A proline set within a strand, followed by a methionine and a valine, marks the binding site on a DUF2750 domain-containing protein from Pseudomonas morbosilactucae. The site combines largely nonpolar strands with helices that carry several acidic side chains, and the binder is a 72-residue minibinder. All structures and outcomes here are computed rather than measured, and come from evaluating the interface of predicted complexes.

Target sequence: MTAHPQKLHNLLQMAPEARLDYFIRKIADFEVVWALVDAQGHLARGLDRSSVPFWPEEAIATLCACGPWQGFSAQPMVVTDFLARCPGLQVEVFPVPDQPGLRPDMAELVQQIREELAQYE

Starting binder sequence: QEFDFSWFREPSRIYRAIARLIEEADEEGGSDEEVFEKIKEAFPDGDEETLERYFRAVRRVYRRLKRRRRRR

Here is the predicted structure of the unmutated complex.
Amino acid sequence: MTAHPQKLHNLLQMAPEARLDYFIRKIADFEVVWALVDAQGHLARGLDRSSVPFWPEEAIATLCACGPWQGFSAQPMVVTDFLARCPGLQVEVFPVPDQPGLRPDMAELVQQIREELAQYE
Amino acid sequence: QEFDFSWFREPSRIYRAIARLIEEADEEGGSDEEVFEKIKEAFPDGDEETLERYFRAVRRVYRRLKRRRRRR
Repeated sequence: MTAHPQKLHNLLQMAPEARLDYFIRKIADFEVVWALVDAQGHLARGLDRSSVPFWPEEAIATLCACGPWQGFSAQPMVVTDFLARCPGLQVEVFPVPDQPGLRPDMAELVQQIREELAQYE
Repeated sequence: QEFDFSWFREPSRIYRAIARLIEEADEEGGSDEEVFEKIKEAFPDGDEETLERYFRAVRRVYRRLKRRRRRR
């Protein structure tokens, strides 16, 4: 991974609204989204167990594999699969160890990602 | 079940393999067609439409990142 430890530290300190904005920009740019999965391939669940967390980068997801998600590993999904399969879920965007992520309206999230993707052709 | 994610187990392996093969081909001068044949060889039981979709996405990003590093 190309992320520096200082960059990761700064990202983890961001407010949840800033983490949502960062998530949208990064997954549109890299066209990949990261989830955490256990050894059986089951996706991590949020604290309310009705949401599924996603992260913008492998290194970020890996740092968040702690506490309730200890032993989980980062797994990629191309963004087009995310847009096709995940609007039926409540996504929790970019949670960090000390703070939950936002749970946006999924129709709005999809629209924002598509608008951002348009910048990259 | 509404939250059946069993389909998610293979995408990580596919993505990582494709990224490596694209990087190798860029270093060696291989064509897109040669790379995709190698992908199909690596995943002989894989769904070809899924493999092609992942190939196009990863290659698009790879080329974009390389363009950002080029001098004008």

The starting binder meets the target through its N-terminal loop and its first and third helices. Throughout, mutated residues belong to the binder, and the residues they contact belong to the target.

Round 1 tests Arg64→Tyr in helix 3. The arginine forms a salt bridge with target Glu31, hydrogen-bonds to the Asp29 backbone and rests against Tyr120. With the binder so modified, its predicted affinity falls. The variant cannot be placed reliably, but losing a positive charge beside acidic residues is a plausible cause. The starting design remains the running best.

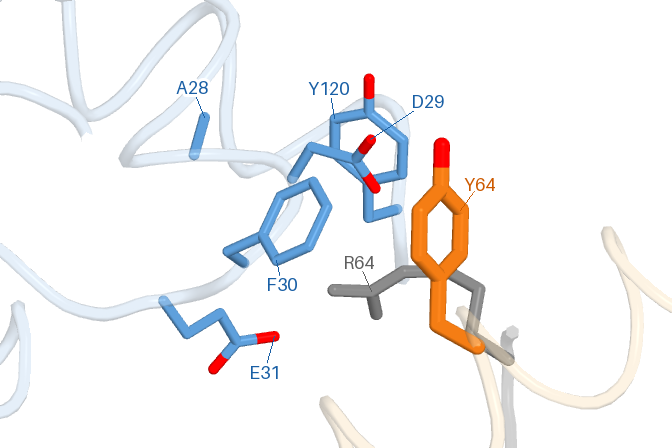
Arg64→Tyr overlaid on the earlier pose, with the old side chain gray, the new one orange, and target residues including Asp29, Glu31 and Tyr120 blue. Only one of the repeated predictions is pictured each time, with dashes for its possible hydrogen bonds; a bond that most other predictions lack is treated as absent in the text.

Round 2 combines Phe3→Trp + Ser12→Asp + Tyr15→Phe. Phe3, in the loop, touches target Arg45 and Leu89. In helix 1, Ser12 hydrogen-bonds to Gln75, and Tyr15 lies against Val32 and Pro76. The mutations compromise predicted affinity and are dropped. No dependable model emerges, and their effects cannot be separated.

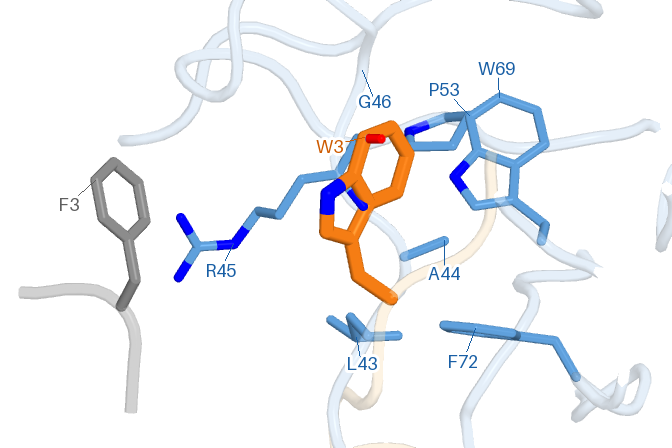
Phe3→Trp overlaid on the earlier pose, near target Leu43, Arg45 and Trp69.

Round 3 makes Tyr54→Leu in helix 3, where the tyrosine contacts target Val78 and hydrogen-bonds to Asp81. In short, the prediction is worse binding, and tyrosine stays. The new geometry is uncertain, though leucine may be too short to replace the ring's contacts.

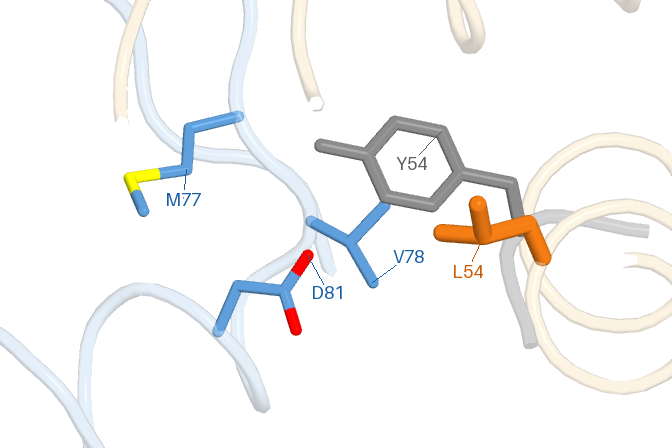
Tyr54→Leu beside target Met77, Val78 and Asp81.

Round 4 changes the loop with Asp4→Ala + Ser6→Glu + Arg9→Leu. Only Arg9 has a stable contact beforehand, a hydrogen bond to the backbone of target Gln40. The computed outcome for binding is an improvement, and all three mutations carry forward. Leu9 settles against Val37 and Gly41, Ala4 grazes Leu43 and Leu89, and Glu6 has no lasting partner. Binder Trp7 also gains a backbone hydrogen bond to Arg85. Added nonpolar packing may explain the gain, although no mutation is tested alone.

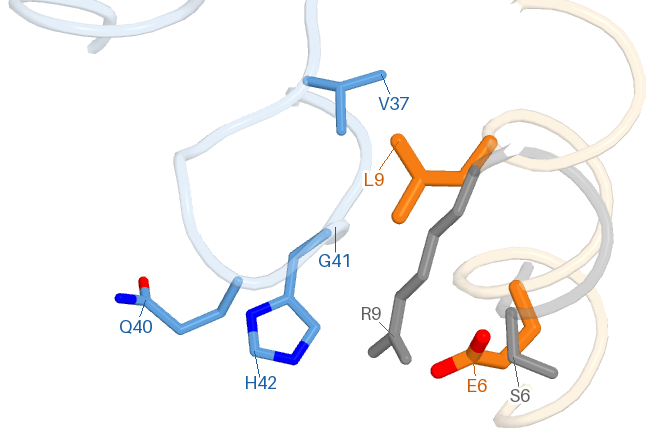
Arg9→Leu + Ser6→Glu, with target Val37, Gln40, Gly41 and His42.

Round 5 introduces Trp7→Leu, replacing a loop residue that lies against target Leu43, Met77, Arg85 and Leu89. The direction of predicted binding is sharply downward, so tryptophan is retained. The complex is not modelled with confidence, but leucine probably cannot span the same surface in this arrangement of the loop.

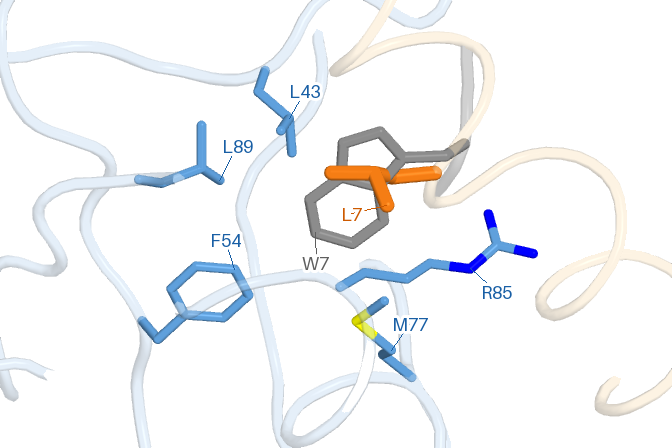
Trp7→Leu among target Leu43, Met77, Arg85 and Leu89.

Round 6 tests Tyr15→Leu, at a ring that now covers target Val32, Pro76 and Val78. The computed verdict is greatly reduced binding, and the mutation is discarded. No reliable placement is available. Aromatic rings stack well on proline, which may be what leucine fails to reproduce.

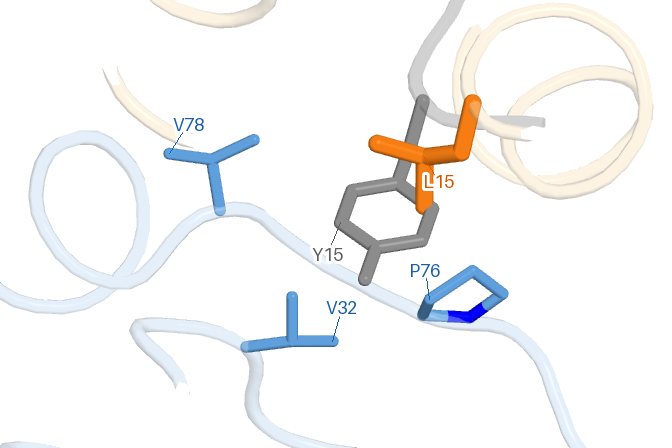
Tyr15→Leu next to target Val32, Pro76 and Val78.

Round 7 applies Ala4→Thr + Leu9→Phe + Arg16→Gln + Arg64→His. Ala4 brushes target Leu43 and Leu89, and Leu9 touches Val37 and Gly41. Arg16, in helix 1, forms a salt bridge with Glu58, as Arg64 does with Glu31. Through these changes the binder's modelled affinity falls steeply, and none is kept. The pose is unresolved; removing two salt bridges is a likely cost, though the loop mutations may contribute.

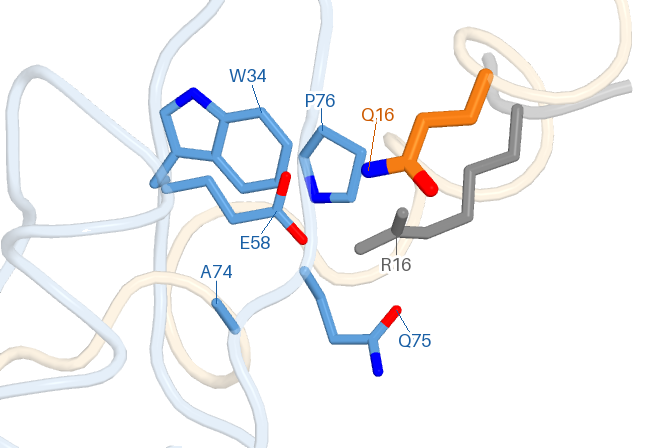
Arg16→Gln overlaid on the earlier pose, near target Trp34, Glu58 and Ala74.

Round 8 makes Pro11→Ala just before helix 1, where the proline touches target Met77. The mutation severely compromises predicted affinity, and proline stays. The variant yields no trustworthy structure. Alanine may both shrink the contact and loosen a backbone that proline holds rigid.

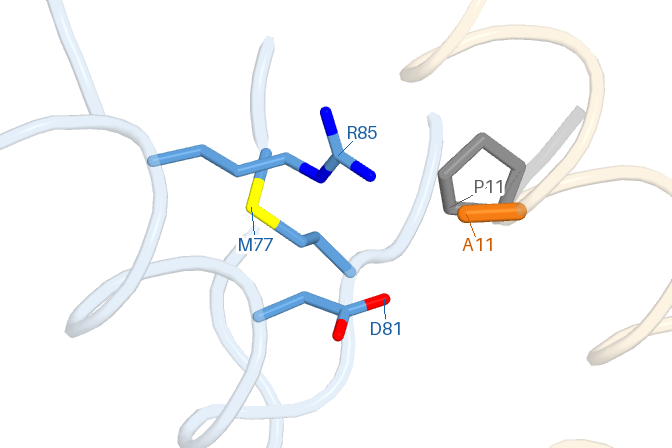
Pro11→Ala near target Met77, Asp81 and Arg85.

Round 9 combines Phe8→Gly + Ser12→Ala + Leu65→His. Phe8, in the loop, sits among target Ala35, Leu43, Phe54, Gln75, Pro76 and Met77. Ser12 hydrogen-bonds to Gln75, and Leu65, in helix 3, touches Phe30. In brief, much better binding is predicted, and this becomes the running best. His65 keeps the Phe30 contact and adds a hydrogen bond to Asp29, Ala12 lightly touches the area around Trp34, and Gly8 has no stable contact.

The pose also shifts: binder Glu6 pairs with target Arg85 and binder Pro11 reaches Gln75 and Pro76, while binder Trp7 loses its hold. The new polar bonds may help, and a flexible glycine may let the loop resettle, but the contacts do not readily explain so large a gain after removal of a well-packed ring.

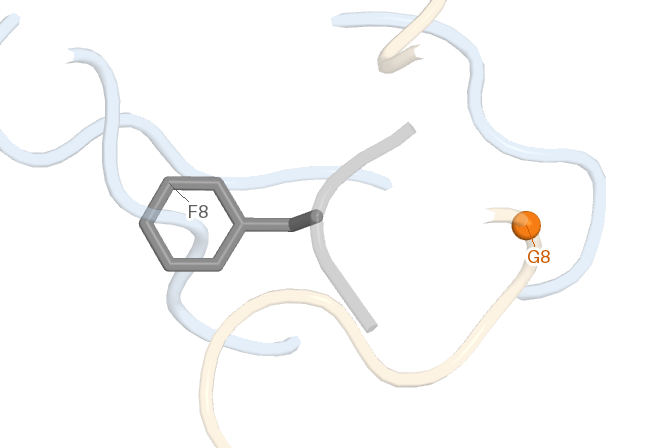
Phe8→Gly with the old binder overlaid on the new pose and no target residue close enough to draw.

Round 10 applies Trp7→Leu + Glu10→Val + Glu23→Ala + Val61→Ala. Of the old residues, only Val61 in helix 3 steadily touches the target, at Phe30 and Glu31. The predicted outcome is an improvement in binding, and all four are adopted. Leu7 lies against Leu43 and Cys86, Val10 packs with Pro76 and forms a hydrogen bond with it between backbones, Ala61 retains Phe30, and Ala23 makes no steady contact. Binder Ala4 gains a similar backbone bond with target Gly41, suggesting a more closely fitted loop. Trp7→Leu, costly in round 5, is probably tolerated now because the tryptophan has already disengaged.

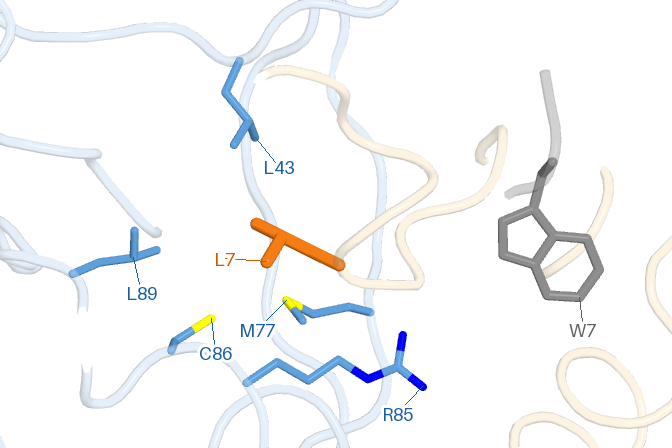
Trp7→Leu with the old binder overlaid on the new pose, near target Leu43, Met77 and Cys86.

Round 11 tests Leu9→Asn + Arg53→His + Arg60→Tyr. Leu9 now sits among target Ala35, Leu43, Gln75, Pro76 and Met77, much as binder Phe8 once did. In helix 3, Arg53 and Arg60 form salt bridges with Asp81 and Glu31, respectively. Computed binding moves far downward, and the running best stands. The arrangement is uncertain, but a polar amide in a mostly nonpolar patch and the loss of two charges could each be costly.

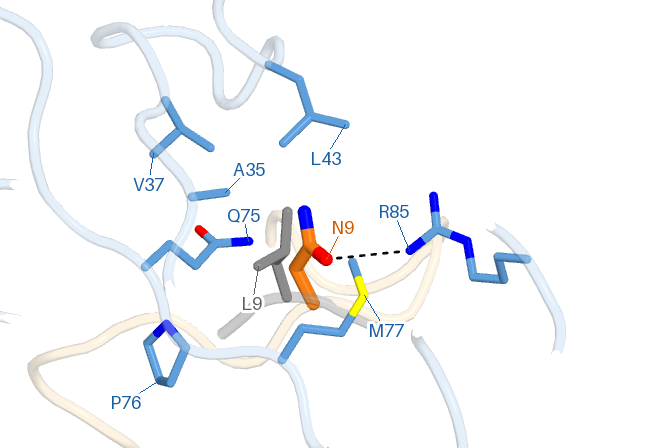
Leu9→Asn among target Ala35, Leu43, Pro76 and Met77.

Round 12 makes Glu6→Asp + Arg16→Lys + Arg53→Glu. The Glu6 backbone bonds to target Arg85, Arg16 pairs with Glu58, and Arg53 pairs with Asp81 while lying near the like-charged Arg85. The verdict is reduced predicted binding, and the set is rejected. Asp6 and Lys16 preserve their predecessors' bonds, whereas Glu53 has no steady partner, possibly because Asp81 repels it. Binder Val10 and Tyr54 also lose interactions with target Pro76.

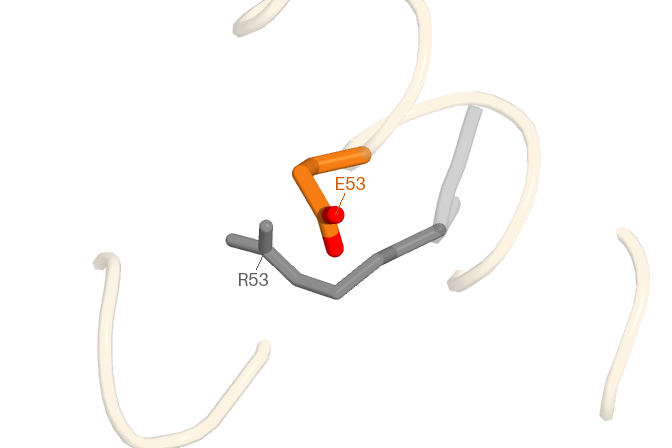
Arg53→Glu with the old binder overlaid on the new pose and no target residue within drawing range.

Round 13 introduces Leu7→Glu + Arg16→Tyr + Tyr54→Arg. Leu7 touches target Leu43 and Cys86, Arg16 pairs with Glu58, and Tyr54 covers Pro76, Met77 and Val78 while hydrogen-bonding to the Pro76 backbone. Modified in this way, the binder loses much of its predicted affinity, and the variant is set aside. Glu7 only skims Arg85, Arg54 keeps just Val78, and Tyr16 trades the salt bridge for a hydrogen bond and packing against Trp34 and Glu58. Charged side chains at positions 7 and 54 appear poorly suited to these nonpolar surfaces.

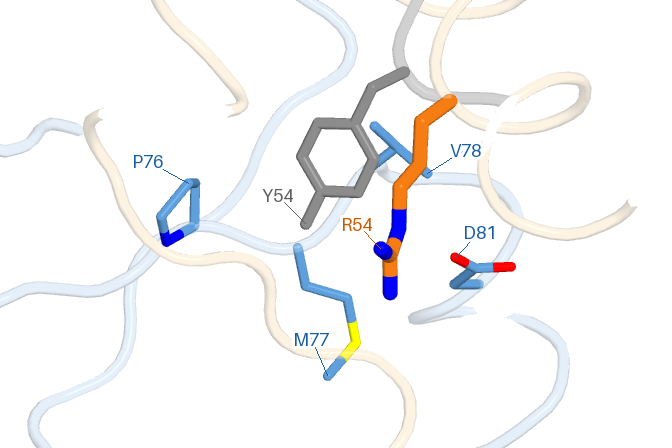
Tyr54→Arg beside target Pro76, Met77, Val78 and Asp81.

Round 14 tests Tyr54→Phe alone, removing the hydroxyl that bonds to the backbone of target Pro76. The mutation boosts predicted affinity and enters the running best. The ring still covers Pro76, Met77 and Val78 and now reaches Val32. Aromatic packing seems to matter more here than the hydrogen bond, which may not repay the cost of taking a hydroxyl out of water.

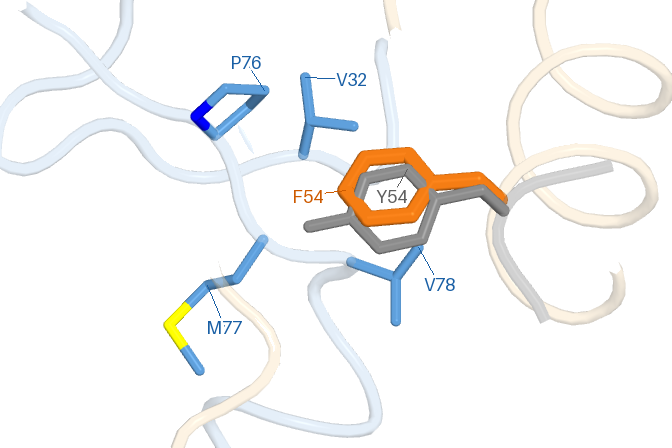
Tyr54→Phe against target Val32, Pro76, Met77 and Val78.

Round 15 combines Glu49→Asp + Phe54→Asn + Arg59→Ala in helix 3. Only binder Phe54 has stable contacts, with target Val32 and Pro76 through Val78. Put briefly, worse binding is expected, and nothing carries forward. Asn54 touches Val78 alone and the other two positions remain unengaged, so loss of the ring is the likeliest cause.

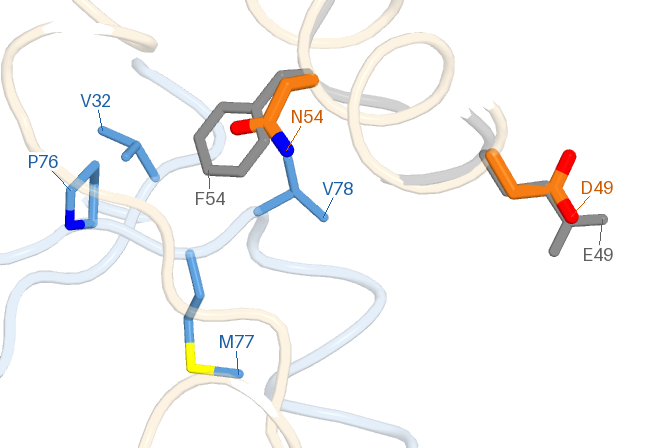
Phe54→Asn + Glu49→Asp, with target Val32, Pro76, Met77 and Val78.

Round 16 applies Glu2→Asn + Leu9→Pro + Ala12→Met + His65→Phe. Glu2 bonds backbone to backbone with target Leu43, Leu9 contacts Ala35 and Gln75 through Met77, Ala12 touches Trp34, and His65 hydrogen-bonds to Asp29 beside Phe30. The outcome for modelled binding is a large decline, and the running best is unchanged. No pose is established with confidence. Proline may distort the loop, methionine may crowd Trp34, and phenylalanine cannot supply histidine's hydrogen bonds.

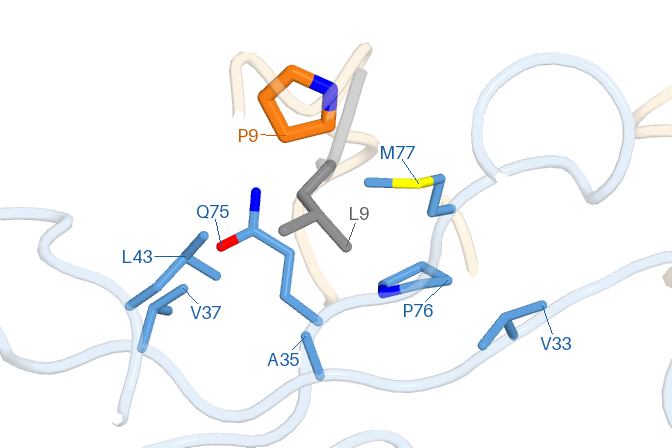
Leu9→Pro near target Ala35, Gln75, Pro76 and Met77.

Round 17 makes Phe3→Leu + Tyr15→Phe + Phe54→Asn. Phe3 rests on target His42, Tyr15 on Val32, Trp34 and Pro76, and binder Phe54 on Val32 and Pro76 through Val78. The predicted direction for binding is steeply downward, and the mutations are dropped. Leu3 keeps His42, Phe15 exchanges Trp34 for Val78, and Asn54 has no lasting contact. Altering both rings around Pro76 probably undermines the central packing.

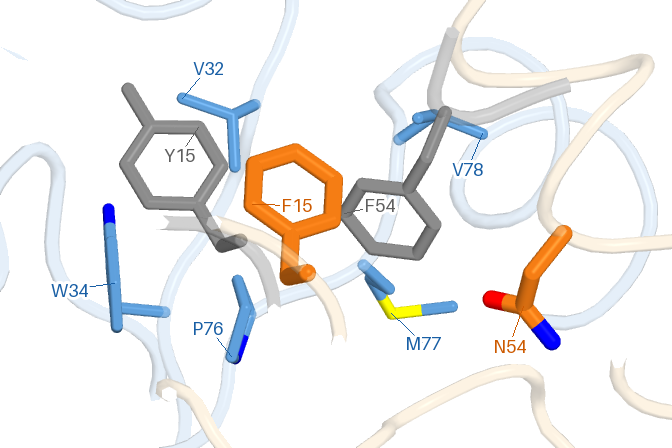
Tyr15→Phe + Phe54→Asn around target Val32, Trp34, Pro76 and Val78.

Round 18 tests Phe3→Leu + Tyr15→Phe + Arg56→Glu. The first two residues start with the same contacts as in round 17, and Arg56 in helix 3 has no steady partner. The computed verdict is much reduced binding, and the variant is not kept. Leu3 and Phe15 preserve the old contacts, though binder Phe54 and Arg60 lose packing against Val32 and Glu31, respectively. These small differences do not account for the size of the drop.

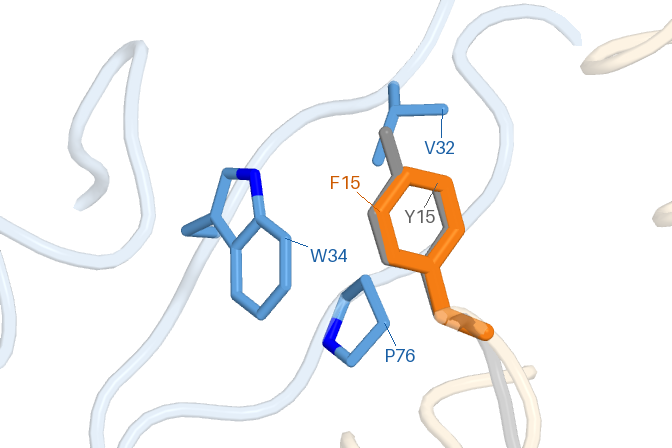
Tyr15→Phe beside target Val32, Trp34 and Pro76.

Round 19 introduces Ile39→Val in helix 2, at a residue with no stable target contact. The modified binder's predicted affinity holds about steady, and the running best keeps isoleucine. Val39 is likewise unengaged, while binder Arg53 gains a contact with target Val78. Trimming one methyl group outside the interface probably changes little.

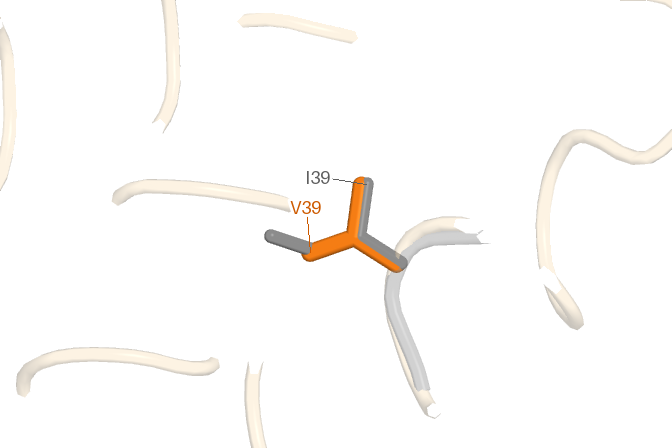
Ile39→Val, with no target residue near enough to be shown.

The best design overall is that of round 14, which accumulates the mutations of rounds 4, 9, 10 and 14. Its interface is modelled with confidence, and its predicted binding is far better than that of the starting design.

Final binder sequence: QEFAFELGLVPARIYRAIARLIAEADEEGGSDEEVFEKIKEAFPDGDEETLERFFRAVRRAYRRHKRRRRRR

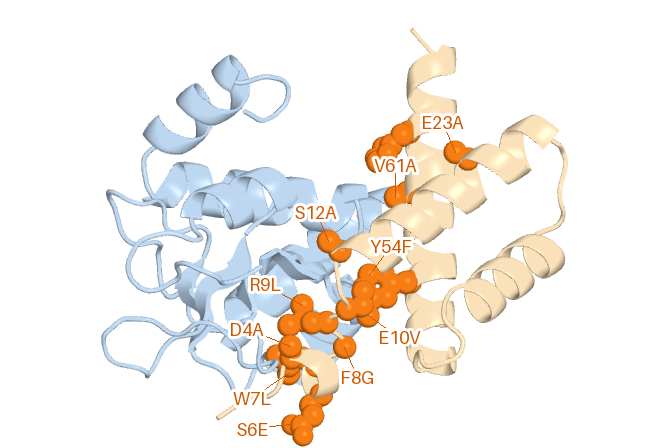
The final complex, with the target pale blue, the binder pale orange and side chains that differ from the start as orange spheres.

The predictions favor a binder that covers target Val32 and Pro76 with two aromatic rings, tyrosine at binder position 15 and phenylalanine at 54. In the final pose, the loop suits leucines at 7 and 9, facing the nonpolar surface around target Ala35, Leu43 and Met77, while binder positions 2, 4 and 10 form backbone hydrogen bonds with Leu43, Gly41 and Pro76. Binder Pro11 is favored over alanine in the earlier pose and is retained. Binder Gly8, Ala12 and His65 are supported as a group, with the histidine both bonding to target Asp29 and packing against Phe30.

Around this core, the predictions favor arginines at binder positions 16, 53, 60, 64 and 68, opposite target Glu58, Asp81, Glu31 and Asp29, although only Arg64 is tested alone. They disfavor replacing either central ring with a nonaromatic side chain and, on the evidence of combined mutations, placing polar residues at 7 or 9 or removing positive charge opposite the target's acidic residues. These preferences can depend on the pose, as position 7 shows, so a mutation is best judged against the contacts of the current design.